# Shaping an antibody Fv against a basic helical surface

An arginine on one of the target's helices is the most distinctive residue of this site: in the starting design, both antibody chains converge on it. The target is a carrier domain-containing protein from Bacteroidota, possibly a single domain of it, and the binder is an Fv with a heavy chain (HC) and a light chain (LC). Every structure here is modelled, and every verdict on binding is a prediction drawn from the modelled interface, not a measurement.

Target sequence: MQHRKRIAIYRALRKLGVPRDEITLASKFNKDLHFDEKDWICLLFLVESRLNISIDDAEIHPSDSIRDFVQLIEMGSQQKSFKS

Starting design: VH: EVQLQQSGPELVQPGASVKISCKTSGYGPFVFQMHWVKQSHGKSLEWIGGINILRGRASYKQSFKDKATLTVDKSSSTAYMELNSLTSEDSAVYYCATDNGEYWGQGTLVTVSA VL: DILLTQSPAILSVSPGERVSFSCRASQSIGFDLHWFQQRINGSPRLLIEYADELQSGIPSRFSGSGSGTDFTLTINSVESEDIADYYCQQTYSRPYTFGSGTKLEIK

A model of the two together, with the target as the first chain:
């Protein structure tokens, strides 16, 4: 299930047009991926929809990294065992 | 369901330009990107480029960078591809497609006469 | 550019047979591989997204597998409506590329 959460984040970024080579754990949404406010809102929507979860906007910011976002999503819910 | 309606066939002379439209309509999932694909007669599909619908930012295959220009008009839900300086090698069917190809237009035949 | 090699170029089978389409990438592309069907005079139609995800509205006789460099599309019991060309596409790295296609014929 944690693997599925990372895949969902990856797919959302790709759907928004982020090149694969820019998707790294160190990448920051505003600085490195150049997200504006609309990009950010769309990212949250896509991840919420695909995972059927609710993301608290106060717990994540566009200045954060993909690592921070992954950690938030993985810590925010318990689901079935992940696959490798 | 989402439908992509492309403009009709074009018959043009060498050196001319053509602008193909792709209008999105219908009920369905939100579309974030529009891609353009070339299919020459009897040949495979070739990605030309894609455009982010919200930001209007386009990216291109290098061989099409000076050939194609991608734009969007959000108010009419229409994406455009302009092909310039046409030669017989540009004769093909051109498709628009969403994101990972979930929806495709019907194709636009471009014929460049000798 | 990432080359996708599809083999064979033509598959000729009887109705009800199991058929597999091969797509091989010139470098690892993870799971960023999609499968399309194109009937004569038709537009491409997405069958499988990200190697193994069957699209809504596509019959369950279609399935995809593979990762890295070797990918397979399978029809477990071919029907006459499956007569078409089949293409793989990678979206791992720009420019995105398609395979040369495999034509499915029904005897």
């Amino acid at each position: 299930m944690q693997h599925r959460k990372r895949i969902a984040i990856y797919r959302a970024l790709r759907k928004l047009g982020v090149p694969r080579d820019e998707i790294t754990l160190a990448s920051k949404f505003n600085k490195d991926l150049h997200f504006d406010e609309k990009d950010w809102i769309c990212l949250l929507f896509l991840v919420e929809s695909r995972l059927n979860i609710s993301i608290d906007d106060a717990e994540i910011h566009p200045s954060d990294s993909i690592r921070d976002f992954v950690q938030l999503i993985e810590m925010g819910s318990q689901q079935k065992s992940f696959k490798s | 369901e989402v439908q992509l309606q492309q403009s009709g066939p074009e018959l043009v002379q060498p050196g001319a330009s053509v602008k193909i439209s792709c209008k999105t309509s219908g009920y369905g999932p939100f579309v974030f990107q529009m891609h353009w694909v070339k299919q020459s007669h009897g040949k495979s599909l070739e990605w030309i480029g894609g455009i982010n619908i919200l930001r209007g930012r386009a990216s291109y295959k290098q061989s099409f960078k000076d050939k194609a220009t991608l734009t969007v008009d959000k108010s009419s839900s229409t994406a455009y591809m302009e092909l310039n300086s046409l030669t017989s090698e540009d004769s093909a069917v051109y498709y628009c497609a969403t994101d990972n190809g979930e929806y495709w237009g019907q194709g636009t035949l471009v014929t460049v006469s000798a | 550019d990432i080359l996708l090699t599809q083999s064979p170029a033509i598959l000729s089978v009887s109705p009800g047979e199991r058929v597999s389409f091969s797509c091989r990438a010139s470098q690892s592309i993870g799971f960023d591989l999609h499968w399309f069907q194109q009937r004569i005079n038709g537009s491409p139609r997405l069958l499988i997204e990200y190697a193994d995800e069957l699209q809504s509205g596509i019959p369950s006789r279609f399935s995809g597998s593979g990762s890295g460099t070797d990918f397979t599309l399978t029809i477990n019991s071919v029907e006459s409506e499956d007569i078409a060309d089949y293409y793989c596409q990678q979206t791992y790295s720009r420019p995105y590329t398609f395979g040369s296609g495999t034509k499915l014929e029904i005897k």

Numbering is sequential along each chain, and residues without an HC or LC label belong to the target. The central arginine, R14, forms a salt bridge with LC D32 and hydrogen bonds with LC Y96 and the LC T91 backbone, while HC Q33 reaches its main chain. Around it lie the basic R11, K15 and R20, the aromatic Y10, and the nonpolar I7, L16, C42 and L46. Each mutant is compared with the parent sequence, the best design up to that point.

## 1. LC Y50F + LC Y92F

LC Y50, in CDR-L2, rests against R11, and LC Y92, in CDR-L3, lies against R20 and hydrogen-bonds to it through both side chain and backbone. Removing both hydroxyls is predicted to be tolerated, and the parent sequence stays.

LC F50 touches R11 and R14 and adds a backbone hydrogen bond to R11, while LC F92 keeps its packing and backbone bond with R20. Elsewhere, gains such as an LC E49 salt bridge to K15 accompany losses such as the LC Y96 bond to R14. The rings probably matter more than their hydroxyls, although the two mutations could offset each other.

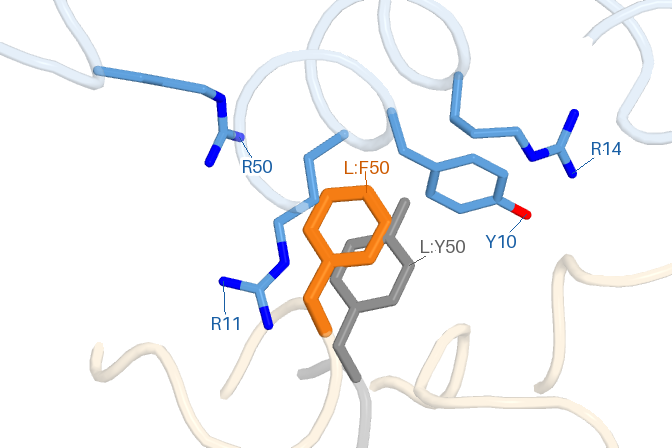
LC Y50F with target Y10, R11, R14 and R50, showing the old side chain in gray, the new one in orange and the target's residues in blue. Dashes in these pictures mark polar contacts in a single prediction; the discussion ignores those that don't recur across predictions.

## 2. HC D99L

HC D99, in CDR-H3, sits against K15 and forms a salt bridge with it. Leucine here is predicted to strengthen binding, and the mutant becomes the parent sequence.

HC L99 packs against R14 instead. HC E102 gains a salt bridge to R11, LC E49 gains one to R50, and LC Y50 reaches I7, while LC E53 releases R11 and HC R55 releases the H34 backbone. Covering the hydrocarbon part of R14 may be worth more than the lost charge pair, especially as HC E102 still serves K15, though the wider rearrangement may also contribute.

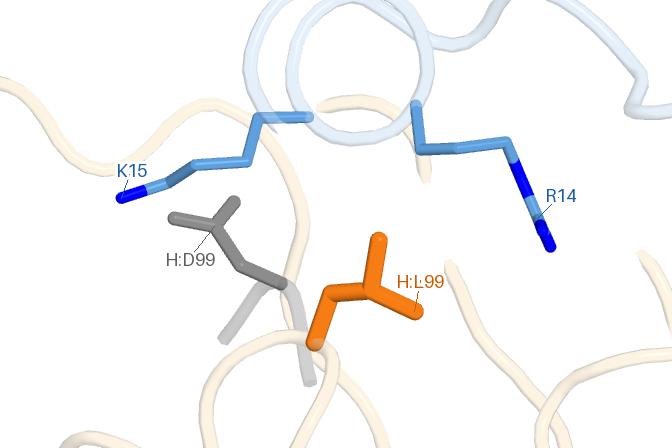
HC D99L beside target R14 and K15.

## 3. LC E49D

The framework residue LC E49 leans on R11 and forms salt bridges with R11 and R50. Shortening it to aspartate leaves predicted binding about the same, so glutamate stays. LC D49 loses the packing but keeps the salt bridges, which suggests that charge counts for more than length here.

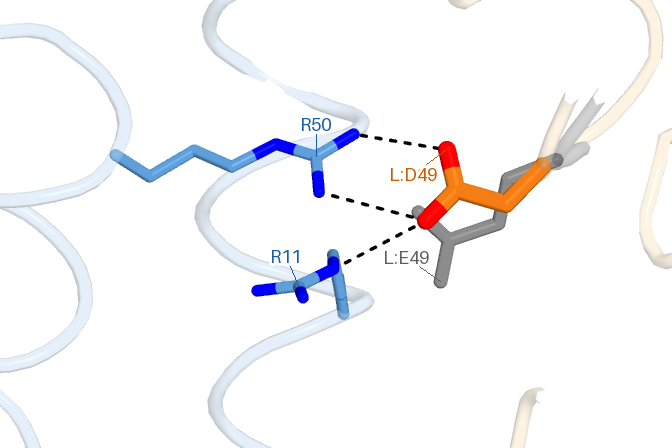
LC E49D with target R11 and R50.

## 4. LC Y96K

LC Y96, in CDR-L3, hydrogen-bonds to R14. Lysine is predicted to be severely damaging and is not kept. The mutant yields no reliable pose, so its contacts are unknown. Placing a positive charge beside R14, while also removing a ring, is a plausible cause.

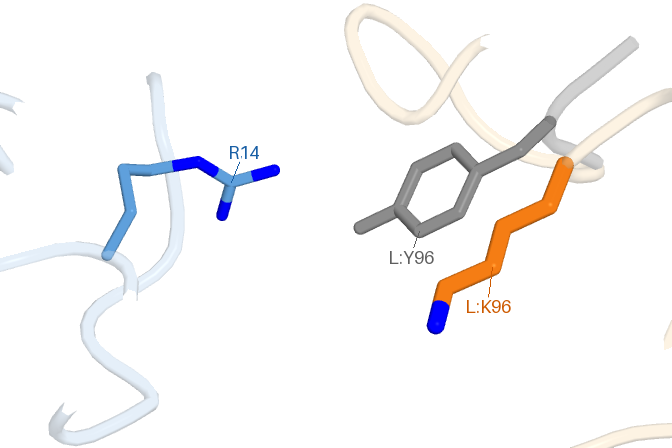
LC Y96K next to target R14.

## 5. LC D32W

In CDR-L1, LC D32 pairs with R14 and both touches and hydrogen-bonds to Y10. With tryptophan, predicted binding weakens sharply, and the parent sequence stands. The complex cannot be modelled with confidence. A bulky indole probably crowds this polar junction while depriving R14 of its counter-charge.

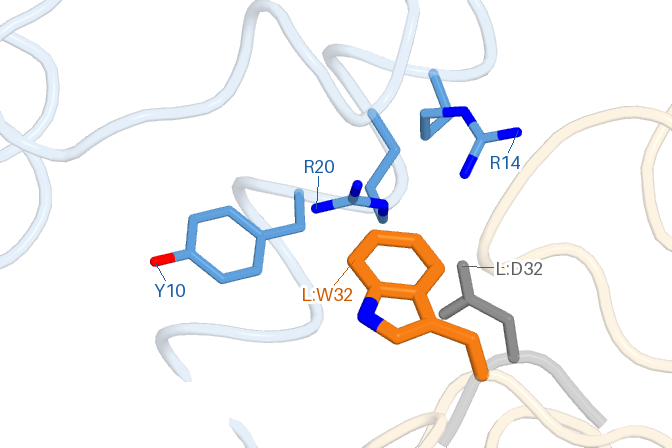
LC D32W with target Y10, R14 and R20.

## 6. LC T91Y

LC T91, in CDR-L3, hydrogen-bonds to R14 through its backbone. Tyrosine is predicted to weaken binding greatly and is discarded. No dependable arrangement of the complex emerges. Because the original contact uses the main chain, the likely problem is indirect: a large, rigid ring may displace the loop or its neighbours.

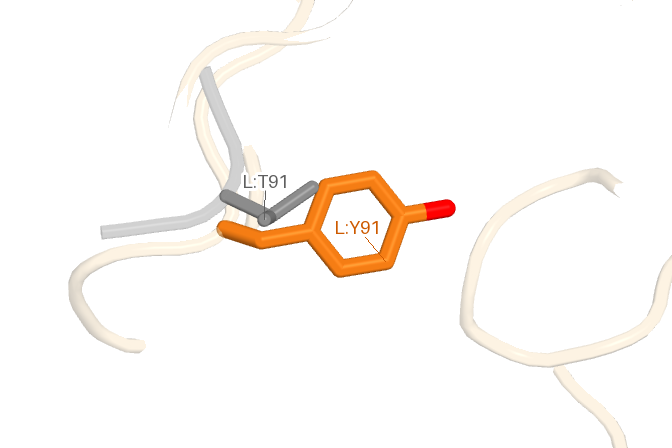
LC T91Y, with no target residue near enough to be drawn.

## 7. LC Y50K

In the current parent sequence, LC Y50 spreads across I7, Y10 and R11. The prediction for lysine is a heavy loss of binding, so tyrosine remains. The mutant finds no convincing pose. Unlike the earlier phenylalanine, lysine offers no flat face for this surface, and its charge probably repels R11.

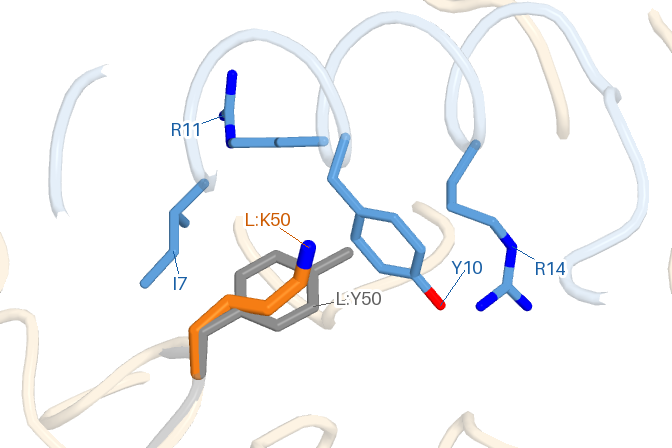
LC Y50K laid onto the parent's pose, with target I7, Y10, R11 and R14.

## 8. HC L54I

HC L54, in CDR-H2, has no lasting contact with the target. Isoleucine is predicted to be tolerated without benefit and is not carried forward. It makes no consistent contact either, as might be expected of a conservative exchange at the periphery.

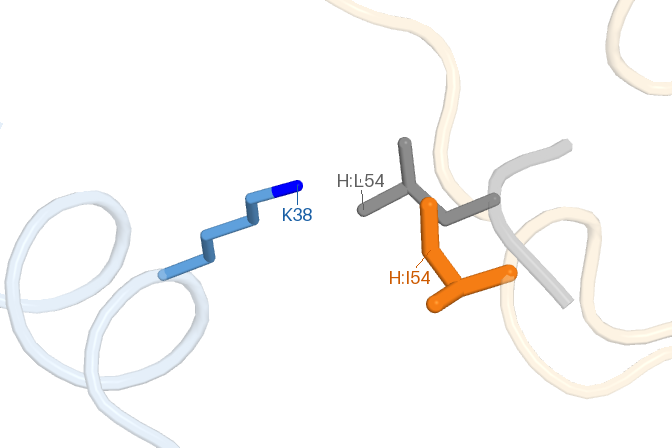
HC L54I with target K38.

## 9. HC F30I + LC T91L

HC F30, in CDR-H1, does not engage the target consistently, and LC T91 supplies the backbone hydrogen bond to R14. Together, the mutations are predicted to be advantageous, and both enter the parent sequence.

HC I30 remains without a regular partner, LC L91 preserves the backbone bond, and LC D32 stops packing on Y10. These contacts do not explain the gain, and neither mutation can be credited alone. LC position 91 does accept leucine in this pairing, perhaps because it is smaller and more adaptable than tyrosine.

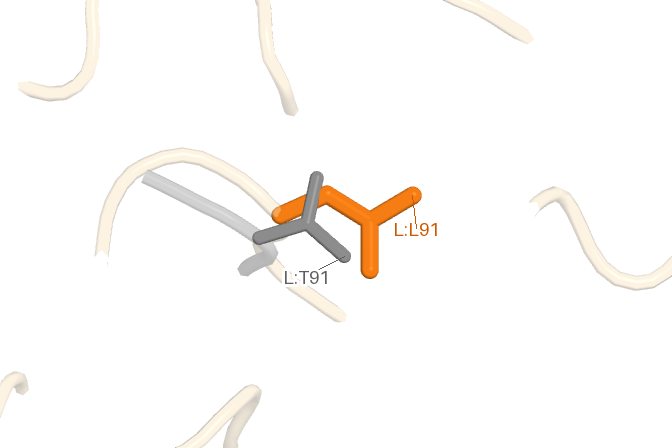
LC T91L, with no target residue close enough to appear.

## 10. HC N100F

HC N100, in CDR-H3, only grazes R11 and K15. Phenylalanine is predicted to weaken binding markedly, and asparagine is retained. HC F100 does pack against both residues, so contacts alone do not account for the loss. The ring may shield these charged side chains from water without offering a polar partner, or it may strain the short loop.

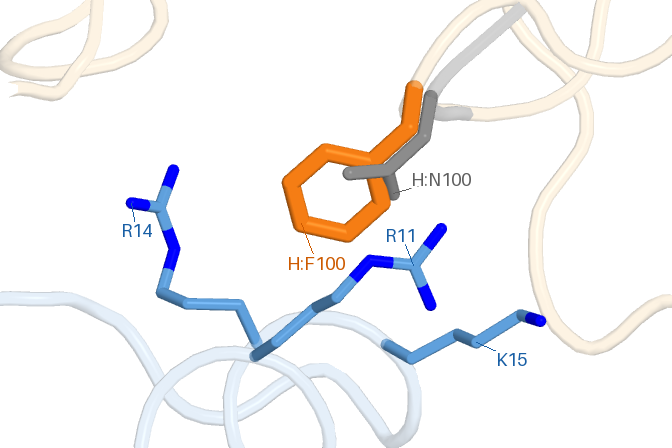
HC N100F with target R11, R14 and K15.

## 11. LC E49K

This mutation reverses the charge of LC E49, the partner of R11 and R50. It is predicted to be highly damaging and is dropped. No trustworthy pose results. With aspartate tolerated, the simplest inference is that this position needs an acid, and that lysine turns attraction to the arginines into repulsion.

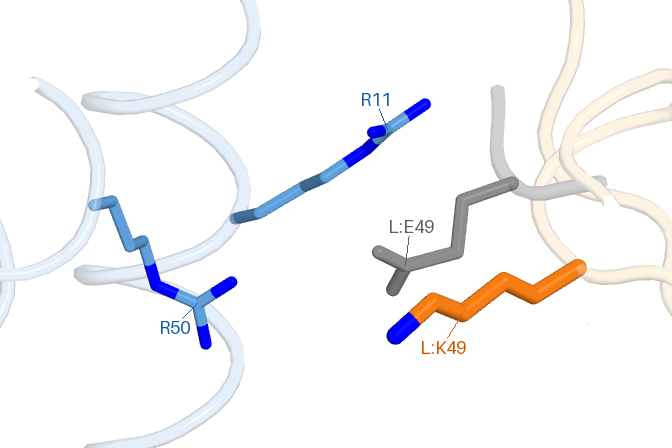
LC E49K shown with target R11 and R50.

## 12. HC F32P

HC F32, in CDR-H1, covers K15, L16, C42 and L46. Proline is predicted to weaken binding, so the parent sequence is unchanged. HC P32 still touches K15 and L16 but no longer reaches C42 or L46. New packing by HC I30 on C42 and F45, and by HC Q33 on K15, apparently fails to make up for the missing aromatic ring.

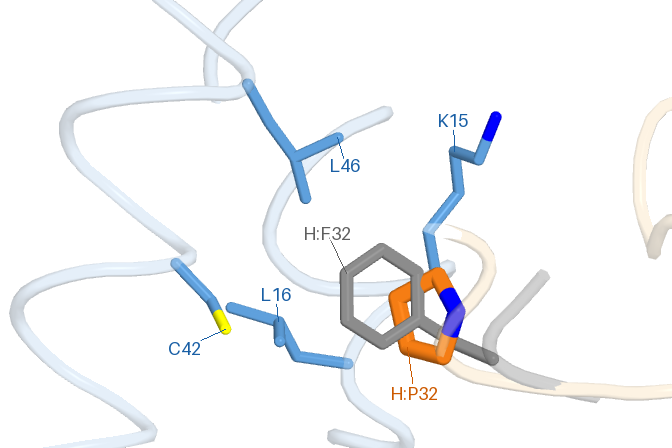
HC F32P with target K15, L16, C42 and L46.

## 13. HC F32V

Valine now replaces the same HC F32 on the patch formed by K15, L16, C42 and L46. Predicted binding falls, and phenylalanine stays. HC V32 touches only L16. Together with proline, this suggests that nonpolar character is not enough: the side chain must also be large enough to span the patch.

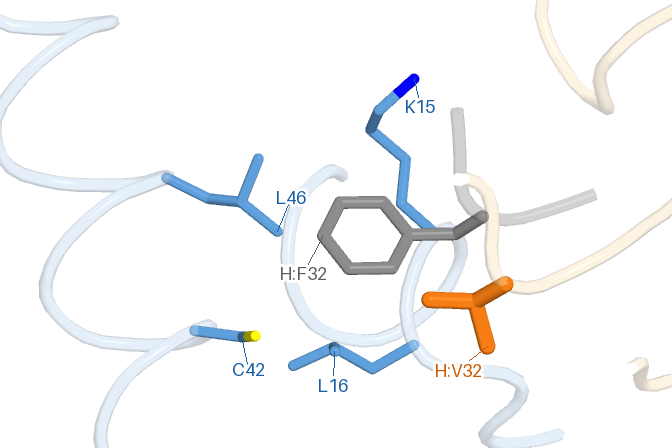
HC F32V facing target K15, L16, C42 and L46.

## 14. LC D52F

LC D52, in CDR-L2, forms a salt bridge with R4 in the current parent sequence. Phenylalanine makes little predicted difference and is not adopted. LC F52 packs on I7 instead, apparently trading an exposed charge pair for a nonpolar contact of similar value.

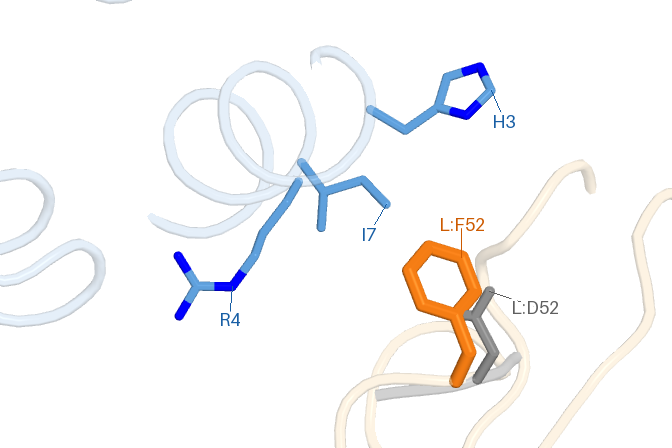
LC D52F with target H3, R4 and I7.

## 15. HC E102D + LC E53V

HC E102, in CDR-H3, forms salt bridges with R11 and K15, while LC E53, in CDR-L2, lies against R4 and pairs with R4 and R50. The combination is predicted to be damaging, and neither mutation is kept.

HC D102 preserves its salt bridges, whereas LC V53 merely brushes R4, I7 and R50. The lost LC charge is the more obvious suspect, but a cost from shortening the HC acid cannot be excluded.

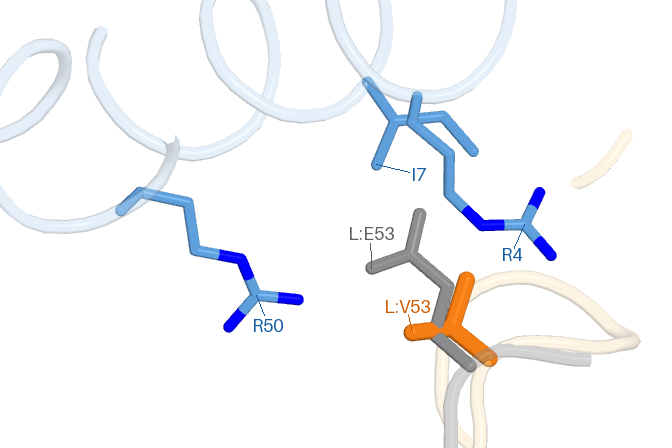
LC E53V with target R4, I7 and R50.

## 16. LC Y50I

Isoleucine takes the place of LC Y50, whose ring lies over I7, Y10 and R11. A large drop in binding is predicted, and tyrosine is kept.

LC I50 retains I7 and R11 but loses Y10, the pose shifts, and HC E102 gives up its salt bridge to R11. Since phenylalanine is tolerated in the paired mutant while both lysine and isoleucine are predicted to be very costly, a flat aromatic ring seems to be what seats the Fv on this helix.

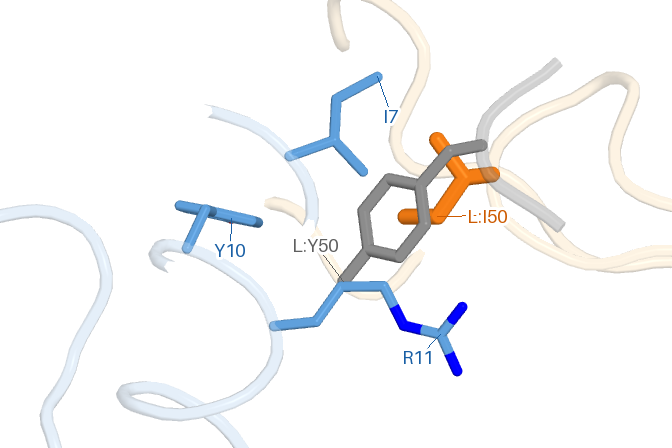
LC Y50I with target I7, Y10 and R11.

## 17. LC D52W

LC D52, the partner of R4, is exchanged for tryptophan. The predicted effect is neutral, leaving aspartate in place. LC W52 settles against H3 of the target. An acid and two different aromatics fare alike here, which points to a permissive edge of the interface.

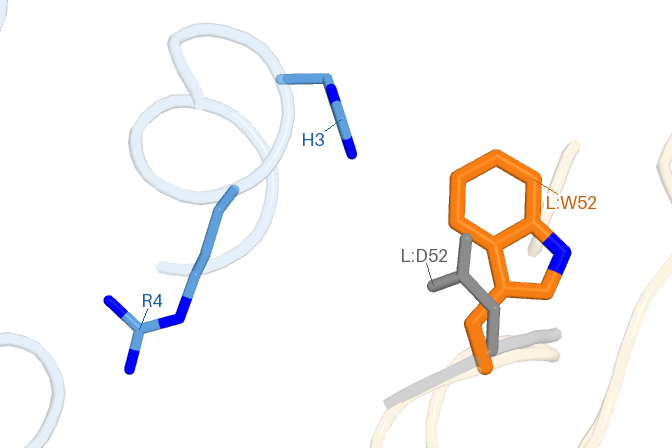
LC D52W beside target H3 and R4.

## 18. HC N52L

HC N52, in CDR-H2, hydrogen-bonds to the L16 backbone in the starting design, but in the current parent sequence it only skims L16 and G17. Leucine is predicted to strengthen binding and is carried forward. HC L52 makes just a glancing contact with G17, so direct contacts do not explain the gain. Replacing a poorly paired amide may lower the cost of excluding water.

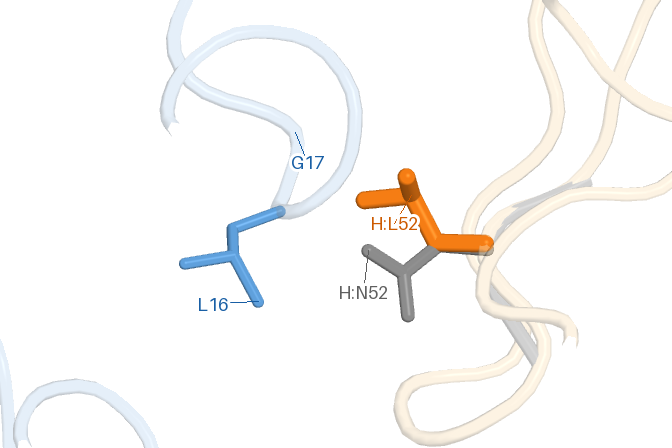
HC N52L with target L16 and G17.

## The best design and what the target favors

The best design carries HC F30I + HC N52L + HC D99L + LC T91L. It is predicted to bind far more strongly than the starting design, and its interface is modelled with confidence.

Final design: VH: EVQLQQSGPELVQPGASVKISCKTSGYGPIVFQMHWVKQSHGKSLEWIGGILILRGRASYKQSFKDKATLTVDKSSSTAYMELNSLTSEDSAVYYCATLNGEYWGQGTLVTVSA VL: DILLTQSPAILSVSPGERVSFSCRASQSIGFDLHWFQQRINGSPRLLIEYADELQSGIPSRFSGSGSGTDFTLTINSVESEDIADYYCQQLYSRPYTFGSGTKLEIK

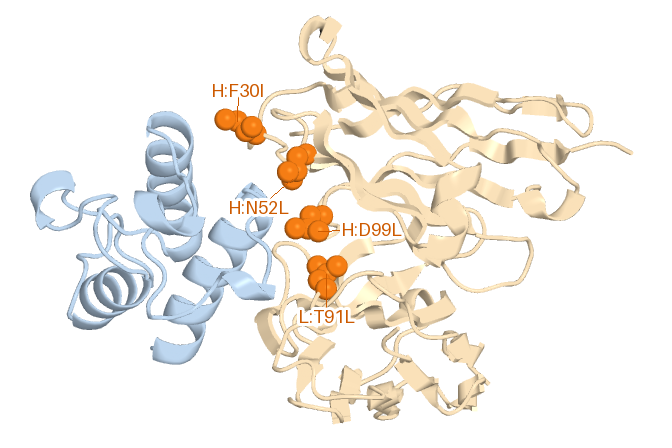
The whole final complex, with the target in pale blue, the binder in pale orange and the side chains that differ from the start as orange spheres.

The predictions favor a binder that surrounds R14 with complementary chemistry: an acid at LC 32, tyrosine at LC 96, backbone hydrogen bonding from LC 91 and leucine at HC 99. Along the rest of the basic surface, they favor an acid of either length at LC 49, and retaining HC E102 and LC E53 as partners for R11, K15 and R50. Aromatic rings suit LC 50, over I7, Y10 and R11, and HC 32, over L16, C42 and L46. HC 100 is better left as asparagine, which hydrogen-bonds to K15 in the final model, while HC 52 prefers leucine. LC Y92 against R20 and HC R55 against D39 complete the rim, although neither is varied alone.

LC 52 accepts varied side chains and HC 54 a conservative exchange, without predicted gain. The predictions argue against lysine at LC 49, 50 or 96, against bulky rings at LC 32, LC 91 or HC 100, and against smaller aliphatic residues in place of the rings at LC 50 and HC 32.